Tuning a minibinder against a CBS domain-containing protein

The starting design is an 80-residue minibinder that lays a strand alongside a strand of the target, an alphaproteobacterial CBS domain-containing protein, and rests a helix on the neighbouring surface. All structures and binding effects here are computed, not measured.

Target: MQQRHLREIIAGGKLVSVDGNTTVVEAARVMTQSRIGALVVMHGNNIEGIFSERDVVNRVVARGLDPKSTSVYDVMTTPVITAGPETKAIDALRTMQESGFRHLPVCDDGHPLGVVSLRDFLGAEMAEVQDEISFEHAIEEELW

Starting binder: ESLTVEFTYPDDDGSPNTFRATAPADLSDPEAVEEALESALKLLRRIRRALGLDDDDDFTFSISFSRGGFVYELRRRRRR

This is the structural model for those sequences.
Amino acid sequence: MQQRHLREIIAGGKLVSVDGNTTVVEAARVMTQSRIGALVVMHGNNIEGIFSERDVVNRVVARGLDPKSTSVYDVMTTPVITAGPETKAIDALRTMQESGFRHLPVCDDGHPLGVVSLRDFLGAEMAEVQDEISFEHAIEEELW
Amino acid sequence: ESLTVEFTYPDDDGSPNTFRATAPADLSDPEAVEEALESALKLLRRIRRALGLDDDDDFTFSISFSRGGFVYELRRRRRR
């Protein structure tokens, strides 16, 4: 199977980021205007977190917090996992599926280059990882 | 202020692959540093397991701290 690397997936895409002091309502506007589901959260040149549509639901709305007065820093996902651009797409996908995160910032030497989402992977990549998961579950069920 | 744990492992052709976990932390508070470090290591351990890298010799770790652009790094000693 031909192996893609993350640098190929993020090529032609755009990186959208906000400062951690950004309010949730403003971050939501940025996501909507940019048609993206997650933002990289920065402090200066350093990535400190990722803030997603799921975070808005789970950490703001479900907690009864006011999006107009809540900062992204207080509700973002931390620790943030990032991967280098030479990481194989299949390894990144495996990681994302097993760990339950849907967005993975790609960074080179601390500099964010882009974000991959689960929708950016090819059907063949998705099928390969799904077959591994199903095989492991079948073995566990048999050994019980 | 933040801390970063990075692990690096070779893929099948020997090229390095890297994952990082970055957590904000008050670096002047030892308990906050310990908590952030444990969170980062726990998450990287899950990633390591998902990739089949359970043997200590399959990867290297480094830990760095960032304050105002200054980076202080520690590396895990390789097992003999």

On the binder's second strand, T18, R20 and T22 make backbone hydrogen bonds to target G84, T82 and V80, while F19 lies against target A83, T87 and T95. The binder's helix covers target P79 and I81, and its D11 forms a salt bridge with target K88. Each round mutates the best design so far, the incumbent.

1. R20T is a predicted setback. Binder R20 pairs with target T82 through its backbone, and with threonine the complex cannot be placed reliably. Threonine can make the same backbone bond, so that contact does not explain the loss.

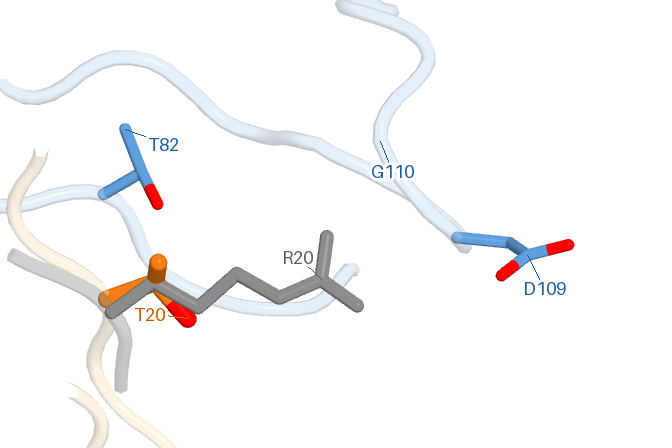
R20T near target T82, D109 and G110, with the old side chain gray, the new one orange and target residues blue. Here and below, any dashes link polar atoms that lie close in one sampled model; some don't hold up in repeat predictions, and the text doesn't count them.

2. With R46Y and L51I, predicted affinity falls below the incumbent's. On the binder's helix, R46 hydrogen-bonds to the backbone of target E98, and L51 rests on target D91. The variant's pose is uncertain, and either the stiff ring or the branched isoleucine could be responsible.

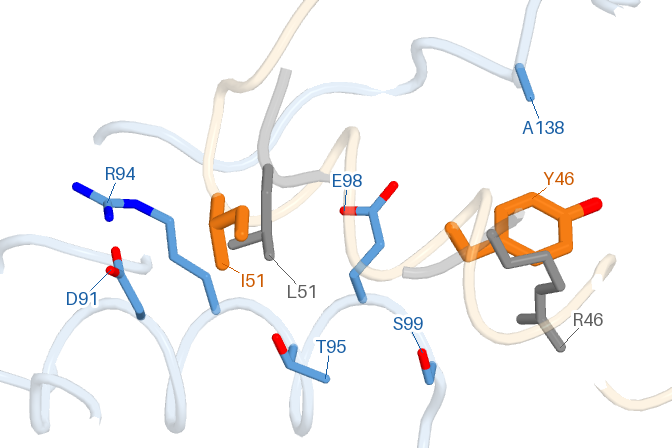
R46Y and L51I beside target D91, E98 and S99.

3. The variant carrying T18S, R20T and A40I is predicted to bind more strongly, and becomes the incumbent. Binder S18 keeps its strand pairing and adds hydrogen bonds to target G84 and T87, while T20 still pairs with target T82. Binder I40 settles onto target P79, which alanine only grazed. Since R20T alone fared worse, its companions probably supply the gain, though their shares are unknown.

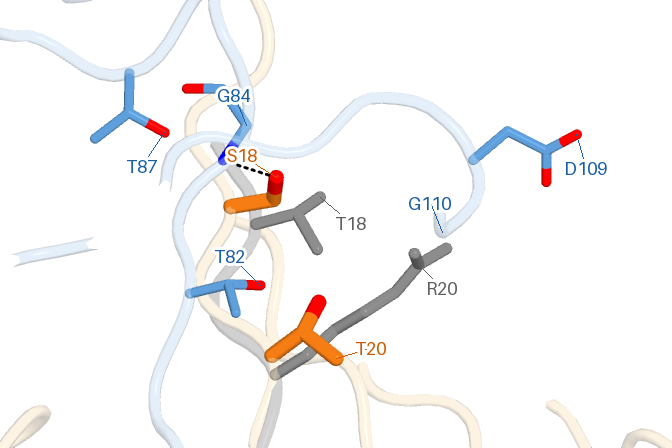
T18S and R20T alongside target T82, G84 and T87.

4. Introducing F19M and A21D sharply lowers predicted affinity, leaving no dependable pose. Binder F19 sits among target A83, T87, A92 and T95, and A21 lies just off target V80 and I81. Losing the ring could hurt, as could putting a charge beside those nonpolar residues.

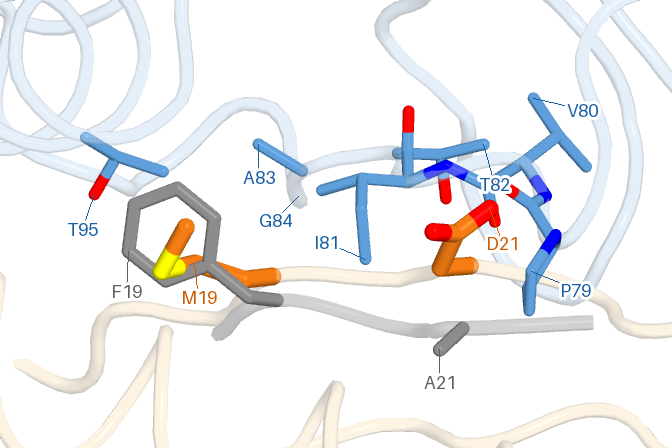
F19M and A21D laid onto the earlier design's pose, near target V80, I81, A83 and T95.

5. F19Y comes out about level in predicted binding, so the incumbent stays. The tyrosine lies against target I81, A83 and T95 and hydrogen-bonds to T95, while binder Y9 loses its bond to target D91. The site seems to accept a hydroxyl on the ring without rewarding it.

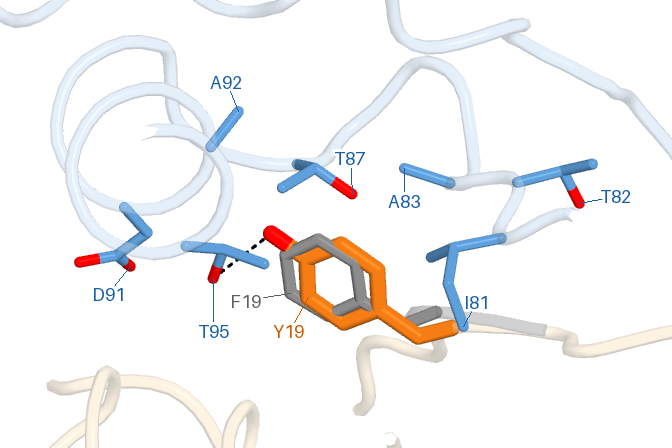
F19Y among target I81, A83, T87 and T95.

6. For S18M with R46H, the prediction is a neutral change, and neither is kept. Binder M18 retains the backbone bonds to target G84 and T87 but loses serine's extra bond to G84. Binder H46 only skims target E98 and S99, as the incumbent's arginine does. Neither original side chain looks essential here.

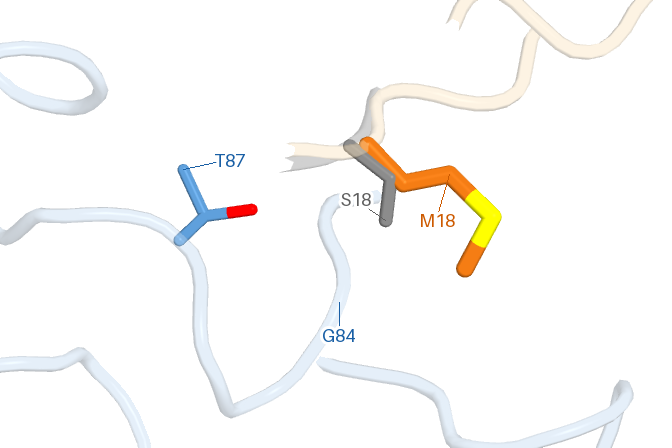
S18M next to target G84 and T87.

7. Y9R diminishes predicted affinity relative to the incumbent. The tyrosine on the binder's first strand hydrogen-bonds to target D91, whereas arginine finds no lasting partner, although binder N17 picks up a bond to D91. A complementary charge nearby does not guarantee a salt bridge.

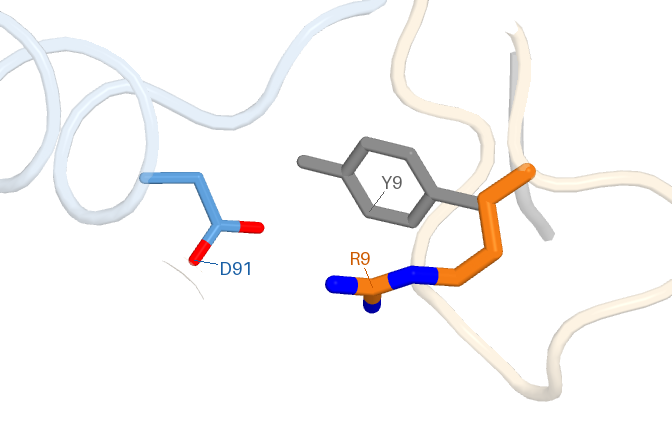
Y9R near target D91.

8. The S39R variant is modelled as binding more strongly and takes over as incumbent. Serine on the binder's helix hardly reaches target P79, but arginine lies against it. The likely benefit comes from the long aliphatic stem covering the proline ring, since no salt bridge appears.

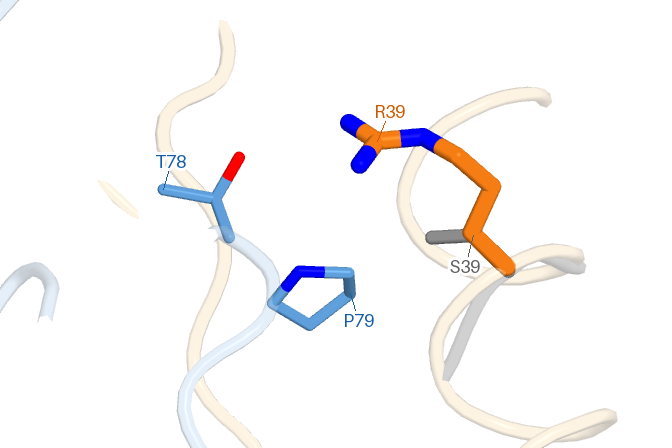
S39R beside target T78 and P79.

9. Introducing L51S and V71M greatly reduces predicted affinity, and the docking becomes unreliable. Binder L51 rests on target D91, and serine would offer much less surface there. Binder V71, on the fourth strand, has no regular target contact, so any harm from methionine may be indirect.

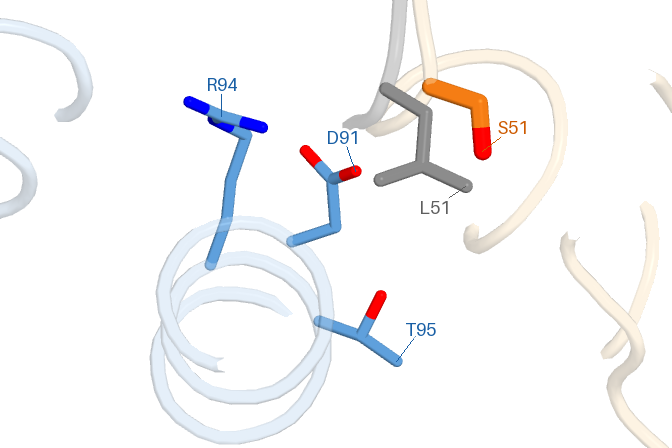
L51S facing target D91, R94 and T95.

10. A23T with F59W is predicted to be tighter and becomes the incumbent. Binder T23 contacts target P79 as alanine did, and loop position 59 stays off the target with either ring. Binder D12 gains a salt bridge to target K88 while N17 loses contacts. Threonine's preference for strands may help, but neither mutation is tested alone.

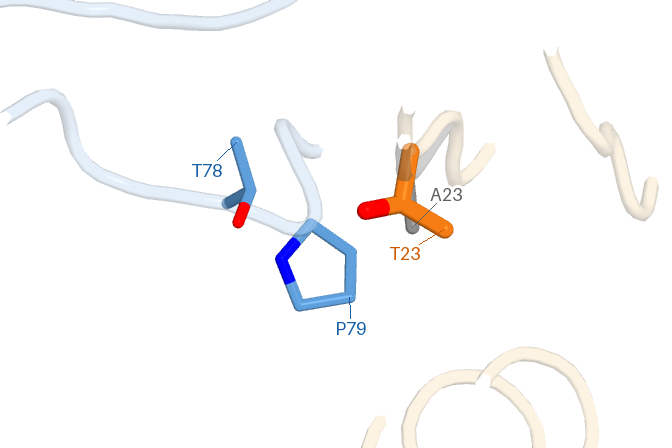
A23T beside target T78 and P79.

11. L44D with I47M is a large predicted setback, with no trustworthy pose. On the binder's helix, I47 nestles against target I81 and T95, and L44 sits at the fringe of I81. A charge beside this nonpolar patch is plausibly costly, and methionine may fit it less snugly.

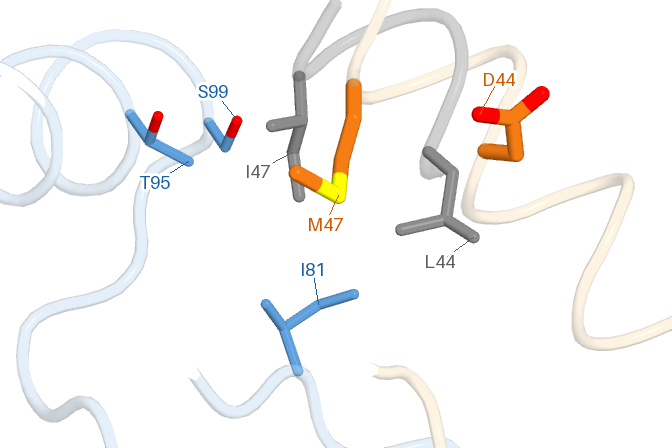
L44D and I47M near target I81, T95 and S99.

12. With F19T, L43Y and I47V, predicted affinity drops far below the incumbent's. Together, binder F19, L43 and I47 cover the patch around target I81 and T95. Two shrink while the third grows and gains a hydroxyl, which probably spoils the fit, though the model offers no firm arrangement to inspect.

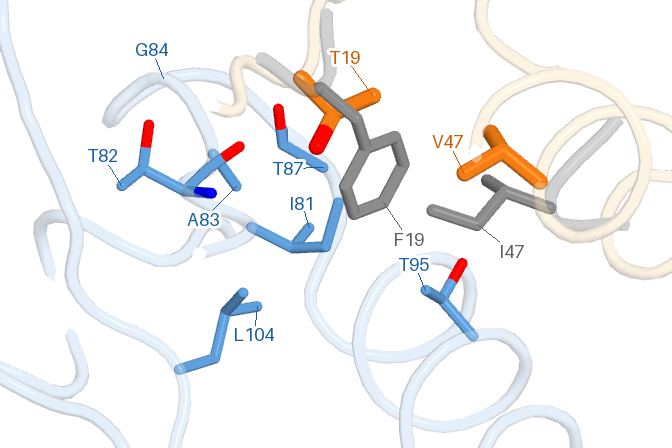
F19T and I47V laid onto the earlier design's pose, near target I81, A83 and T95.

13. The variant with E1I, N17D and F19Y is predicted to bind much more weakly, with no settled pose. Binder E1 only brushes target E48, and N17 brushes target E86 and T87. F19Y was neutral earlier, so suspicion falls on the others, perhaps on repulsion between the new aspartate and target E86.

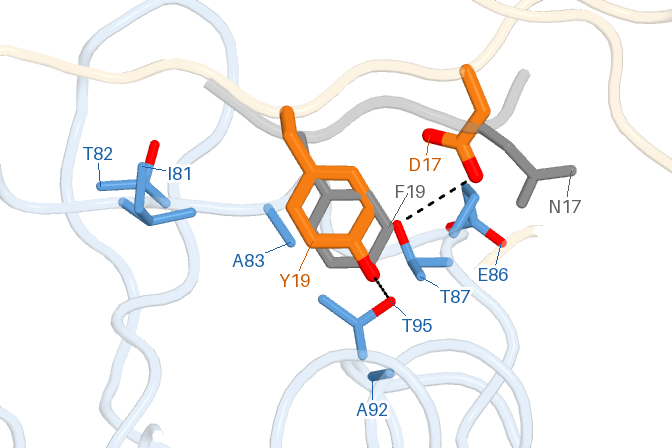
N17D and F19Y near target E86, T87 and T95.

14. Introducing L43A and S62R cuts predicted affinity sharply and leaves the binder's placement in doubt. Binder L43 covers target I81, where alanine would probably leave a gap. Binder S62, on the third strand, makes no consistent target contact, but its mutation may also contribute.

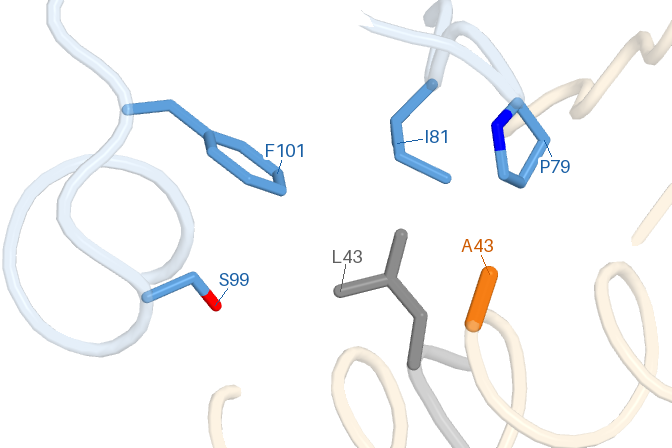
L43A facing target P79, I81 and S99.

15. T20V is predicted to bind more loosely than the incumbent. Binder V20 keeps the backbone bond to target T82, and A50 gains contact with target R94, so the contacts do not explain the decline. Valine matches threonine's shape, suggesting that the hydroxyl is useful in this setting.

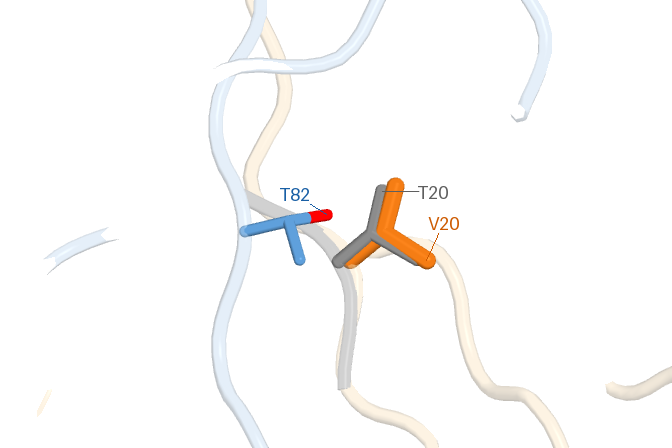
T20V beside target T82.

16. I40T is a major predicted setback. Binder I40 rests on target P79, and with the smaller, more polar threonine no convincing pose emerges. This single mutation suggests that the incumbent needs nonpolar bulk here, and it fits a role for A40I in round 3.

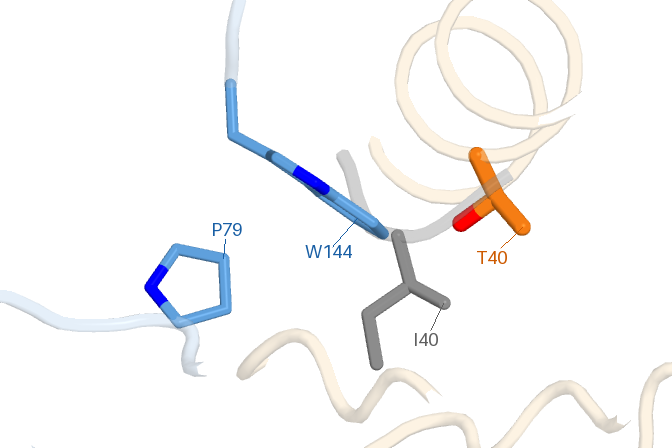
I40T near target P79 and W144.

17. With D12S, predicted affinity improves, giving a new incumbent. This binder loop residue trades its salt bridge to target K88 for a hydrogen bond. Binder D13 now bridges to K88 while D11 stops doing so, and A50 gains contact with target R94. Thinning out three consecutive aspartates may let the loop sit more comfortably.

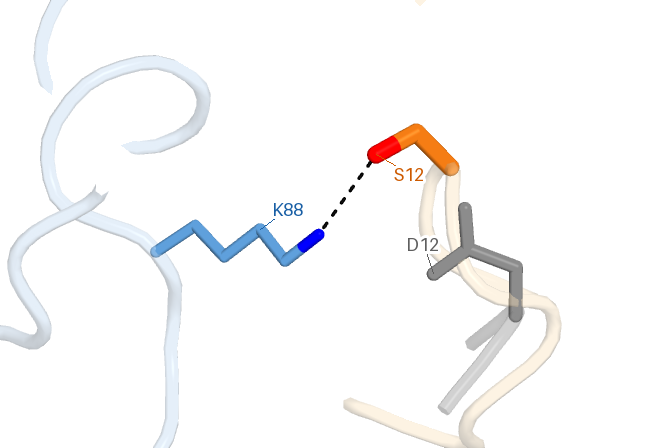
D12S near target K88, with the old binder laid onto the new pose.

18. The L37I variant is expected to bind far more weakly than the incumbent. Neither side chain at this binder helix position holds a target contact, and the only gain is binder R46 touching target S99. The contacts leave the loss unexplained, though a beta-branched residue might disturb the helix or its packing.

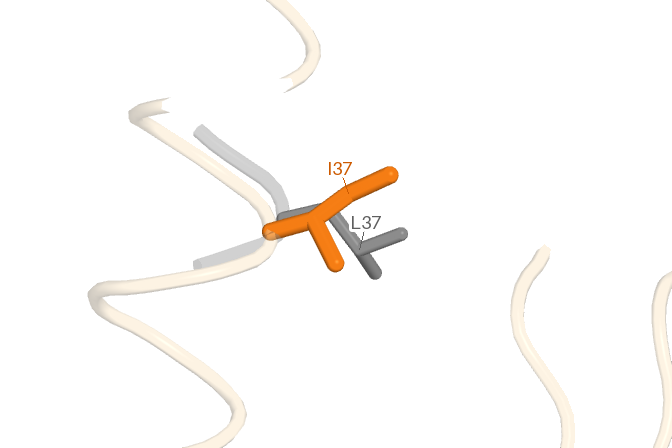
L37I, with no target residue close enough to be drawn.

19. Introducing L43W and R46N greatly decreases predicted affinity, and no reliable complex results. Binder L43 fits against target P79 and I81, where tryptophan may be too large. Asparagine at binder position 46 may also fall short of the target E98 backbone that arginine reaches.

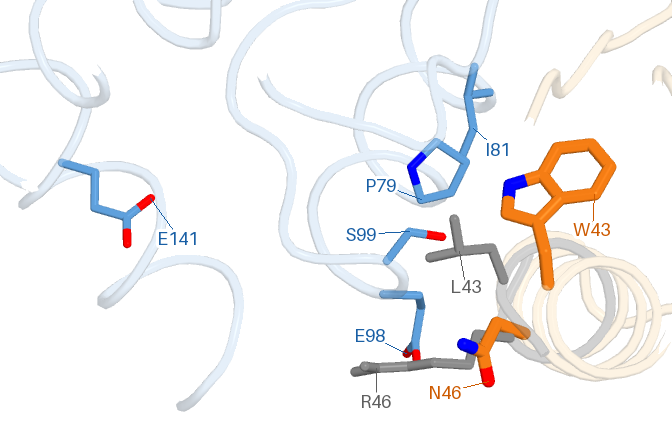
L43W and R46N near target P79, I81, E98 and S99.

The best design overall comes from round 17 and carries D12S, T18S, R20T, A23T, S39R, A40I and F59W. It is predicted to bind far better than the start, with a confidently modelled interface.

Final binder: ESLTVEFTYPDSDGSPNSFTATTPADLSDPEAVEEALERILKLLRRIRRALGLDDDDDWTFSISFSRGGFVYELRRRRRR

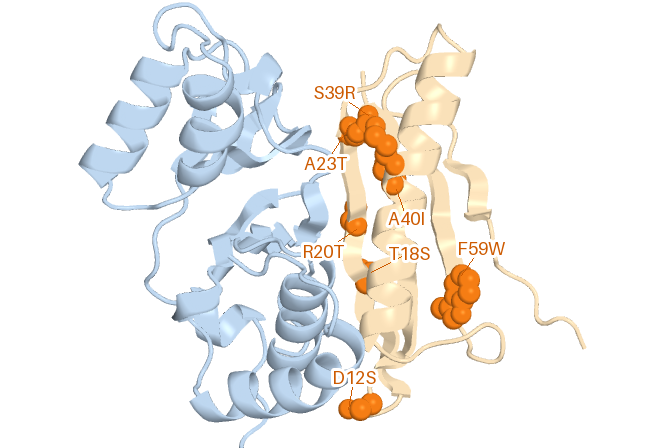
The final complex, with the target pale blue, the binder pale orange and side chains that differ from the start as orange spheres.

For this target, the predictions favor a binder strand whose positions 20 and 22 pair with target T82 and V80, with threonine preferred over valine at 20. Beside it they favor an aromatic ring at binder 19 and medium-sized aliphatic residues at 43 and 47, covering target I81 and T95. Target P79 rewards nonpolar cover, from isoleucine at binder 40 and apparently a long side chain at 39. At the edges, the models favor leucine at binder 51 by target D91, and serine at 12 with aspartate at 13 for target K88.

The predictions argue against arginine at binder 9, threonine at 40 and isoleucine at 37, even though that last position is off the interface. New acidic residues near target I81 or E86 and large size changes at binder 19 or 43 also look risky, although that evidence comes only from combined mutations.